User: One glutamine on this target, a DUF1795 domain-containing protein from Deinococcus, lies where a loop and a helix of my minibinder both meet the surface.

The target sequence is: MQFSFRSGTVLAALALTSVASAEYVNAAEKFAVTAPKGWQQVSVPGVVVAFVAPGSTGNFSVNANVVVEKLPAGITVPQYAQAGQAALKRVITDYKLVSSRNVTLGGVAGREQIFSGRQGEFSLYFMQTFALSGGKAYVLTGTTQLKDKATLTPVMAAFVKSFKFKR

The starting binder is: MDKEILKRYEKKQEELYKMMEENPIPKKKVLKKLDEMDEIAKEAGDSDLGFNAMVVQMIINVLIMPN

Computed backbone of the complex, before any changes:
């Protein structure tokens, strides 16, 4: 009777379906998100969680992350977006807003901002999705080289879709 | 809140942003500037100072870059 080997193989086969990487749960900030498939979690000071793509680009690590910040009372999504765009324009060389639209994040009204610019030697493409909840901003950002922008879109769509607020 | 501490923090923040415009970005100088800003934030009680989360992405990119 060979059930123990089949059970181990079945568990490995279920893991190979790769429905999702390990869910990241943050009880303190009350959210969960799923790492992009095949991406590795890395520790970055001051960042709630960051994931990097496998080393496909050499000199730049393609990444997706979650940052949470406290907000002054009464800040609205449009005010946060406007302040964020103004700040980004100051720090990104050749900043260009590609698009900005209303979306939901974890079922909460939010915004997606897509922009490009340069940082050092790199021409970069950014997809940021954020929402305001509990006096905080939750900001999901993906970054790749501009030449590879098409590869970021499905990755960030899945990453944003995986985001949930937790009780 | 001490407005003098806030001005010191903002000056360091502007210096940091200037470093991030360089090519190549001077990662070691950026890390040192972040340490200086962290010390000012501790002096101020931390909760009143910080980066806009959208801008912090630029710092994340530097930290992830190869040395």
């Amino acid at each position: 009777m060979q059930f123990s080997f089949r059970s181990g193989t079945v568990l490995a086969a279920l893991a190979l379906t790769s429905v999702a990487s390990a869910e990241y749960v943050n009880a303190a900030e009350k959210f969960a998100v799923t790492a992009p498939k095949g991406w590795q979690q890395v520790s970055v000071p001051g960042v709630v969680v960051a994931f990097v793509a496998p080393g496909s680009t050499g000199n730049f690590s393609v990444n997706a992350n979650v940052v949470v910040e406290k907000l002054p009372a009464g800040i609205t999504v449009p005010q946060y977006a406007q302040a964020g765009q103004a700040a980004l324009k100051r720090v990104i060389t050749d900043y260009k807003l590609v698009s900005s639209r209303n979306v939901t994040l974890g079922g909460v009204a939010g915004r997606e901002q897509i922009f490009s610019g340069r940082q050092g030697e790199f021409s970069l493409y950014f997809m940021q999705t954020f929402a305001l909840s509990g006096g905080k901003a939750y900001v999901l950002t993906g970054t790749t080289q501009l030449k590879d922008k098409a590869t970021l879109t499905p990755v960030m769509a899945a990453f944003v879709k995986s985001f949930k607020f937790k009780r | 809140m001490d407005k003098e501490i806030l001005k010191r923090y903002e000056k360091k923040q502007e210096e940091l942003y200037k470093m991030m415009e360089e090519n190549p970005i001077p990662k070691k100088k950026v890390l040192k500037k972040l340490d200086e800003m962290d010390e000012i934030a501790k002096e101020a009680g931390d909760s009143d100072l910080g980066f806009n989360a959208m801008v912090v992405q630029m710092i994340i990119n530097v930290l992830i870059m190869p040395n």

How do they fit together?

Expert: The structures and binding effects discussed here are computed, so treat them as plausible estimates rather than measurements. That glutamine is target Q119, touched by binder I25, M58 and N61. The binder's third helix makes most of the contacts, lying across the target's strands and beside a target helix. The first helix adds a salt bridge from E14 to target R90 and rests Y17 on target V91.

User: The first trial is I25T+Q57L. How does it fare?

Expert: Predicted affinity is about unchanged, so the start remains the current lead. Binder Q57 hydrogen-bonds to target N63, N65 and T143. Leucine gives up those bonds but keeps contact with target F126 and T141 and reaches F115. In the loop, T25 only grazes target G120, where I25 lies against both Q119 and G120. New nonpolar contact may offset the losses, though the two effects cannot be separated.

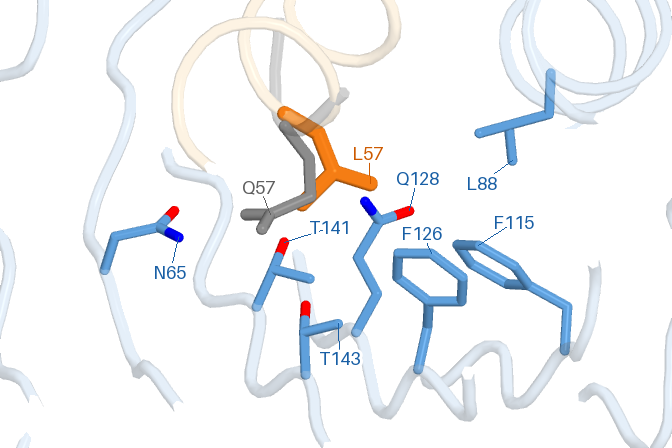
Q57L is shown with the old side chain in gray, the new one in orange, and target residues including N65, F115, F126 and T141 in blue. In every panel, a dashed line is a polar contact in that particular model; the text follows the consensus of the predictions, so the two can differ.

User: What about V62Y, in the third helix?

Expert: It is inferior by the score. Valine hardly reaches target Q119, while tyrosine rests against it, but binder V56 loses its contact with target V67. Fitting the ring may disturb the helix further along.

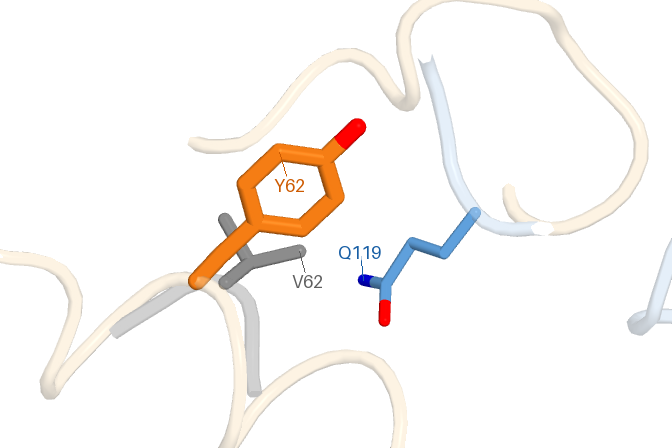
V62Y is shown beside target Q119.

User: And a tyrosine one position earlier, N61Y?

Expert: Predicted affinity decreases sharply. Binder N61 touches target F60 and hydrogen-bonds to N63 and Q119. With tyrosine, the binder cannot be placed reliably, so there are no new contacts to interpret. The ring is probably too bulky for this polar spot.

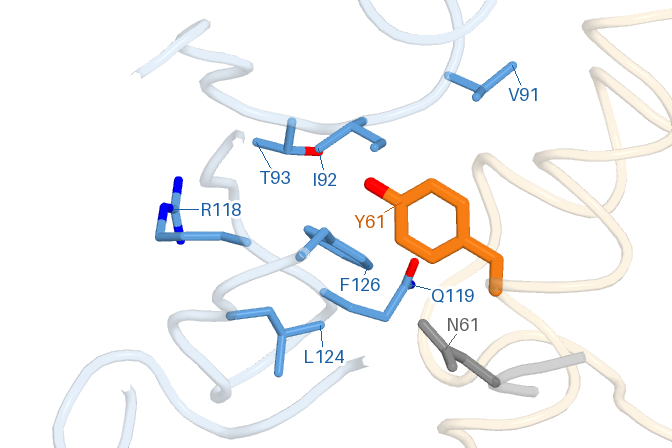
N61Y is shown with target residues including I92, R118, Q119 and F126.

User: What does N61S do?

Expert: It is about level by the score and is not kept. The binder adopts a different pose, in which the serine touches target V67 and hydrogen-bonds to Q128, T141 and, through its backbone, N65. Since the partners all differ, the tie does not show that serine can do asparagine's job.

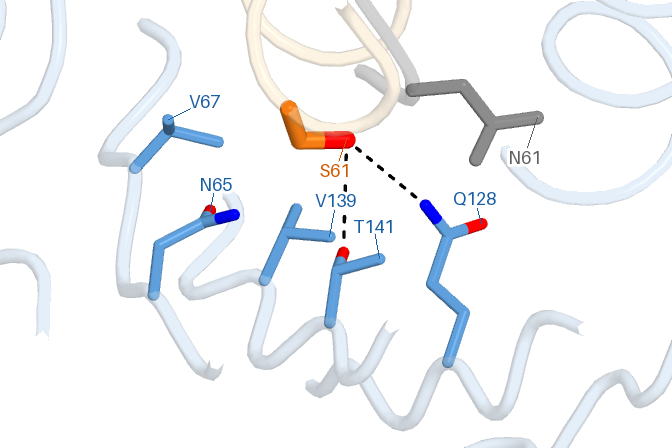
N61S is shown near target N65, V67, Q128 and T141, with the old binder laid onto the new pose.

User: How about I64L, at the end of that helix?

Expert: Predicted affinity increases, and this becomes the current lead. Both side chains touch target S61 and N63, and the backbone bond to S61 persists, but leucine meets target V52 in place of V44. Binder M58 gains target L88 and F115, and binder N61 gains T143, while binder L63 leaves V44. Moving the branch away from the backbone may let the helix settle more snugly.

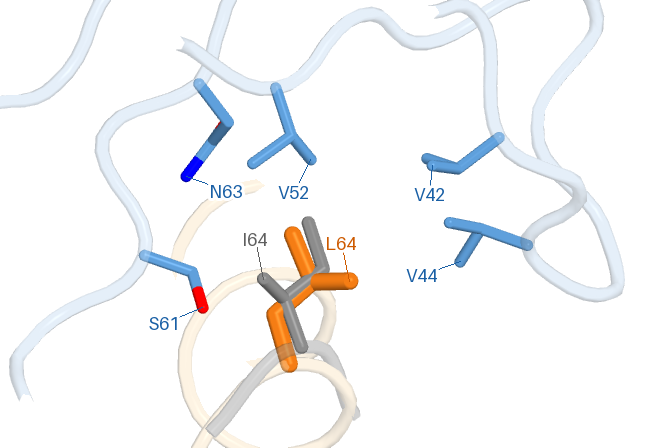
I64L is shown among target V42, V44, V52, S61 and N63.

User: What happens with E21Q+L64F?

Expert: The pair roughly ties by the score, so E21 and L64 stay. In the first helix, Q21 turns glancing contacts into hydrogen bonds with target T93 and the backbone of K89 and R90. F64 adds target V42 and F60 to leucine's partners. However, binder Q57, M58 and N61 lose packing against target F126, Q119 and T143, respectively. Gains at the edges may be cancelled in the middle.

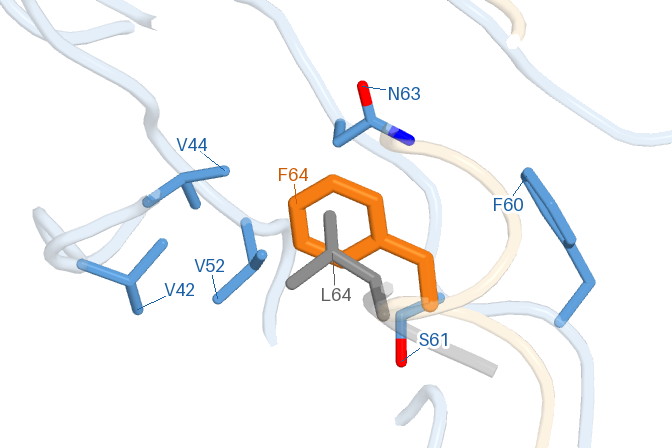
L64F is shown with target residues including V42, V52, F60 and N63.

User: What if M58G removes a side chain from the third helix?

Expert: Predicted affinity stays about the same, and methionine is retained. It touches target L88, V91, I92, F115, Q119 and F126, whereas glycine keeps only the backbone bond to Q119. The pose shifts and binder Q57 gains a hydrogen bond to target T141, but the contacts do not explain why so much lost packing costs so little.

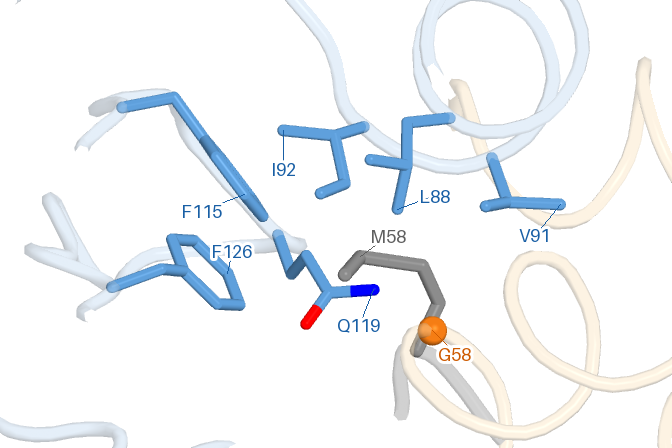
M58G is shown among target L88, V91, I92, F115, Q119 and F126.

User: And E22S, in the loop after the first helix?

Expert: It is comparable by the score and is not adopted. Both side chains only brush target G120, so the charge appears to contribute little.

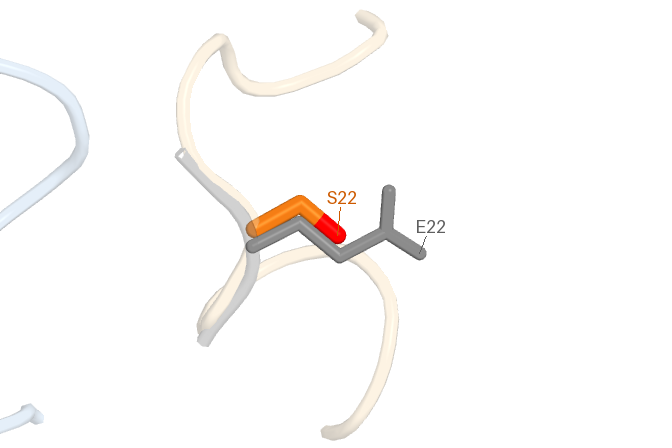
E22S is shown, with no target residue close enough to draw.

User: What does Q57S give?

Expert: It is superior by the score and joins I64L in the current lead. Glutamine bonds to target N63, N65 and T143, while serine bonds to N65 and T141 and no longer touches F126. Binder N61 now hydrogen-bonds to target T143 and binder I60 reaches V44, although L64 loses packing against target S61. A short hydroxyl side chain may suit these polar strand residues while leaving room for its neighbours.

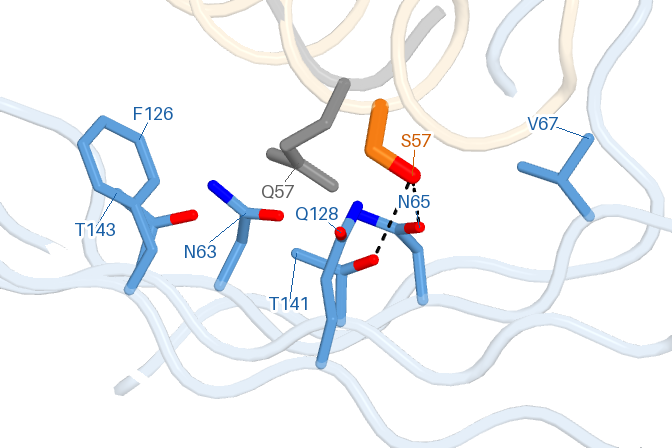
Q57S is shown with target residues including N63, N65, T141 and T143.

User: How does E22N compare with that?

Expert: Predicted affinity is essentially steady, and E22 stays. The neutral amide skims target G120 just as glutamate does.

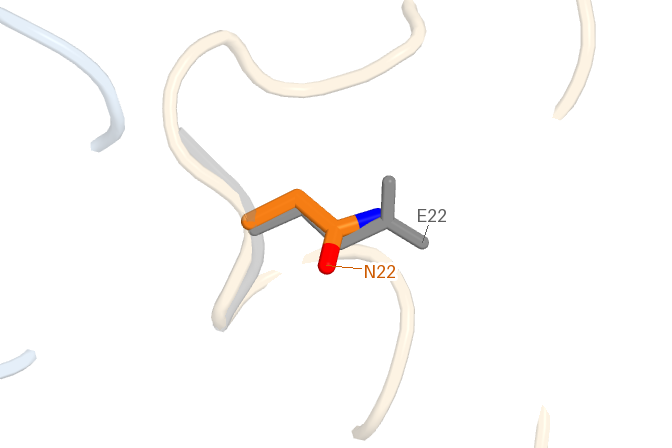
E22N is shown without target residues, as none lies near enough.

User: What about E39Y, in the second helix?

Expert: It is about even by the score and is set aside. Neither residue has a consistent target contact, so the ring has no evident partner. Binder P66 loses target N59 without apparent cost.

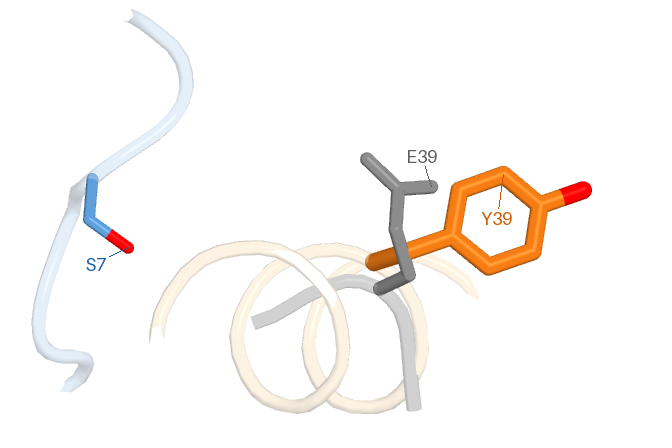
E39Y is shown with target S7.

User: And E14R+L64I?

Expert: Predicted affinity decreases. Binder E14 pairs with target R90, while arginine puts like charges near each other and makes no lasting contact. I64 loses target V52, although it rests against S61. The earlier single change favors leucine, and the broken salt bridge plausibly adds to the loss, but this trial cannot apportion it.

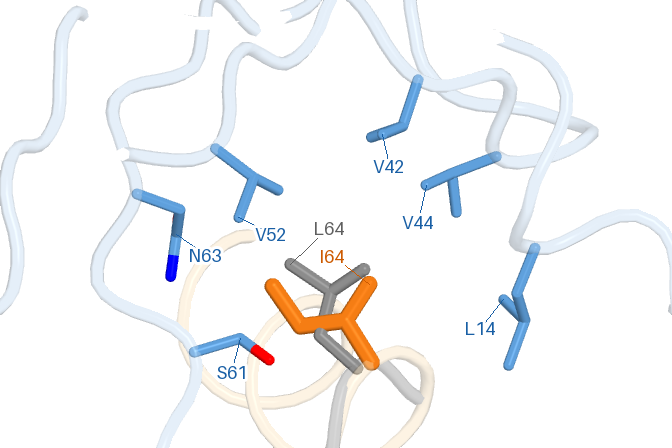
L64I is shown with target residues including V44, V52, S61 and N63.

User: What does E22D do?

Expert: It is equivalent by the score, leaving the current lead in place. The shorter acid still only grazes target G120. Binder L64 regains packing against target S61, with no clear benefit.

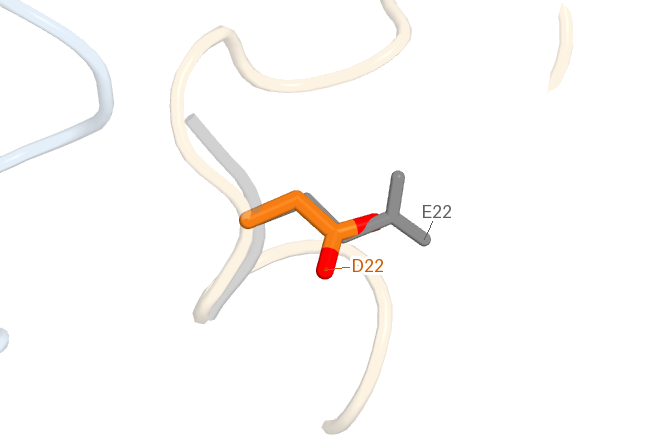
E22D is shown, with no target residue within drawing range.

User: How about V56I, in the third helix?

Expert: It is far inferior by the score. Valine sits against target F3 and V67, whereas isoleucine yields no trustworthy arrangement of the complex. The space may be too tight for one more carbon, though there are no reliable new contacts to confirm that.

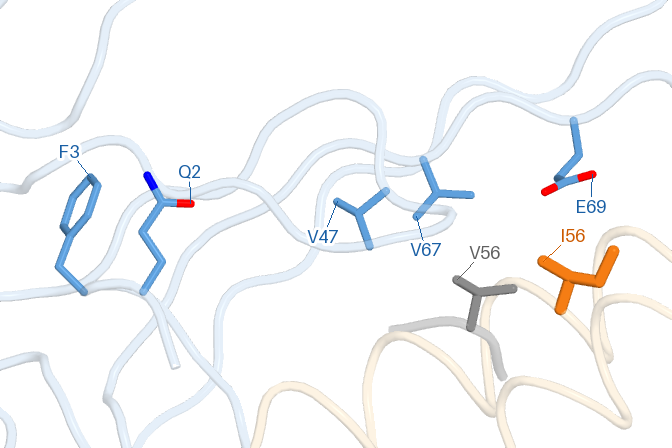
V56I is shown with target residues including F3, V47, V67 and E69.

User: What about N52Q, just before that helix?

Expert: Predicted affinity decreases. Binder N52 lightly touches target E69, Y80, A83 and G84. The longer glutamine rests on A83 and bonds to the backbone of G84. Despite some gains elsewhere, binder M58 loses packing against target Q119, and I60 against target N65. The new attachment may draw the helix away from a better seat.

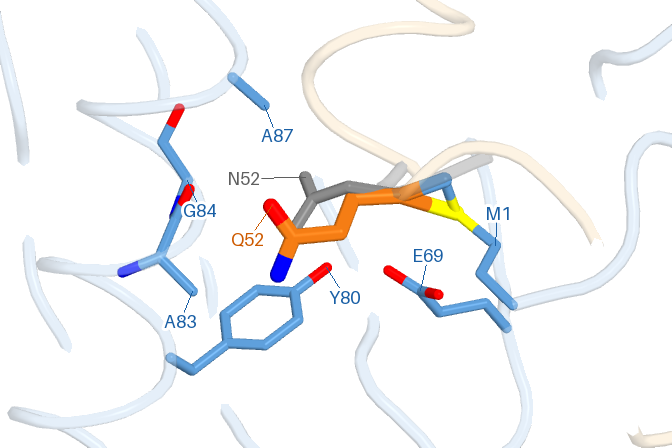
N52Q is shown with target residues including E69, Y80, A83 and G84.

User: And N52H?

Expert: Predicted affinity decreases greatly. The histidine's backbone bonds to target E69, and the binder shifts. New contacts form, including binder D46 with target K70, but E14 loses its salt bridge to target R90 and N23 leaves target G120. The ring seems to fit only by displacing other parts of the interface.

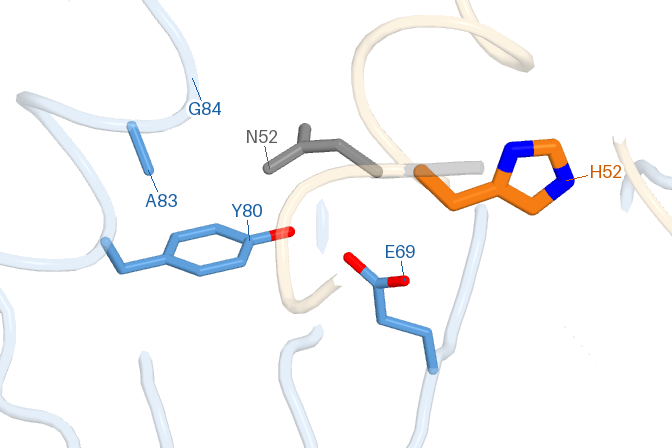
N52H is shown near target E69, Y80, A83 and G84.

User: What comes of N52P+I60A?

Expert: The pair is superior by the score, and both changes enter the current lead. P52 rests on target A87. In the third helix, A60 only skims target V44, V47 and N65, which isoleucine contacts fully. Binder V56 and L63 gain target G46 and P45, respectively, while M54 loses its backbone bond to target Q128. Proline may steady the start of the helix, and alanine may let the target loop approach, but neither is tested alone.

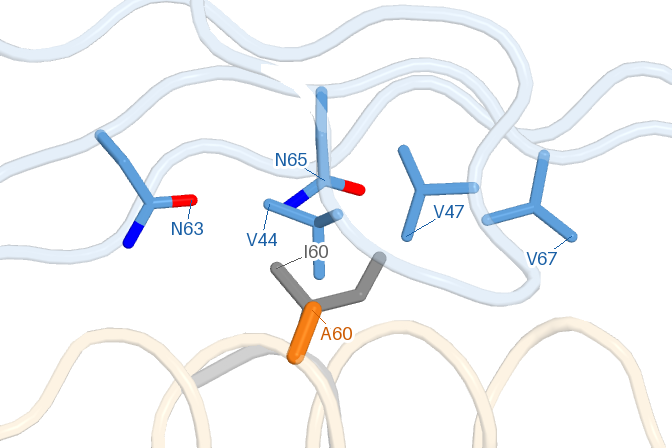
I60A is shown among target V44, V47, N63, N65 and V67.

User: How does V55K+P66N fare?

Expert: It is greatly inferior by the score. K55 still touches target A87 and V91, but brings a charge to that nonpolar patch. In the binder's tail, N66 bonds to the backbone of target N59, replacing proline's packing against target G58 and N59. The pose shifts, and binder M58 loses packing against target Q119. Either the charge or a looser tail could be responsible.

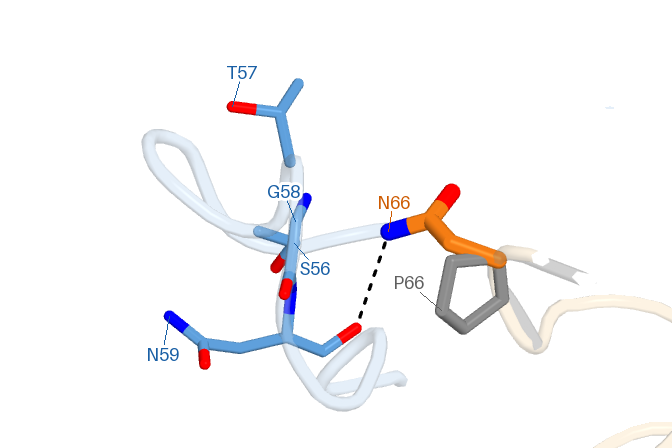
P66N is shown beside target S56, T57, G58 and N59.

User: And F51K, in the loop before the third helix?

Expert: Predicted affinity hardly moves, so F51 stays. Both residues make only glancing contact with target E69, and lysine forms no salt bridge to it. Binder M58 gains target F115, while P66 loses target G58.

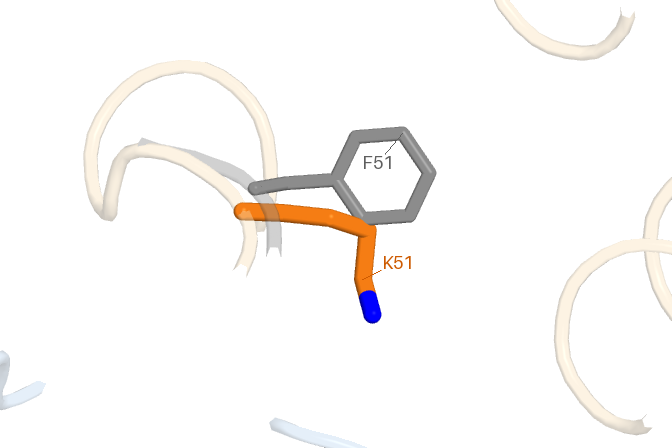
F51K is shown, with no target residue near enough to include.

User: Which design ranks highest overall?

Expert: The one carrying N52P+Q57S+I60A+I64L. It is far superior to the start by the score, and its interface is predicted with confidence.

Its sequence is: MDKEILKRYEKKQEELYKMMEENPIPKKKVLKKLDEMDEIAKEAGDSDLGFPAMVVSMIANVLLMPN

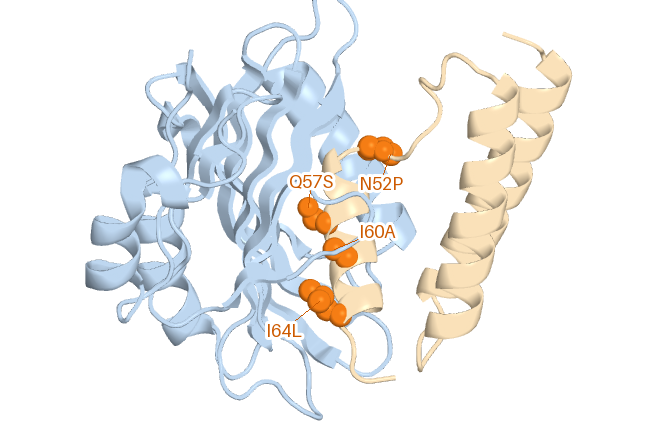
The whole final complex is shown with the target in pale blue, the binder in pale orange, and side chains that differ from the start as orange spheres.

User: So what does this target want from a binder?

Expert: The predictions favor a largely nonpolar helix with a compact polar centre. Binder A53 and V56 sit by target V67, while M54, V55 and M58 cover the target helix from Y80 to V91, although glycine ties at 58. At the centre, binder S57 bonds to target N65 and T141, and binder N61 to target N63, Q119 and T143. Leucine is preferred to isoleucine at binder position 64, where it reaches target V52, and proline at binder 52 with alanine at 60 is favored as a pair. An acidic residue at binder 14 complements target R90.

The predictions argue against tyrosine at binder 61 or 62, isoleucine at 56, and glutamine or histidine at 52. Positive charges at 14 and 55 are suspect, though each appears only alongside another change. The substitutions at 22, 39 and 51 matter little. Overall, the modelled preference is for side chains that let the whole helix lie against the target, since extra contacts at one position often come with losses at another.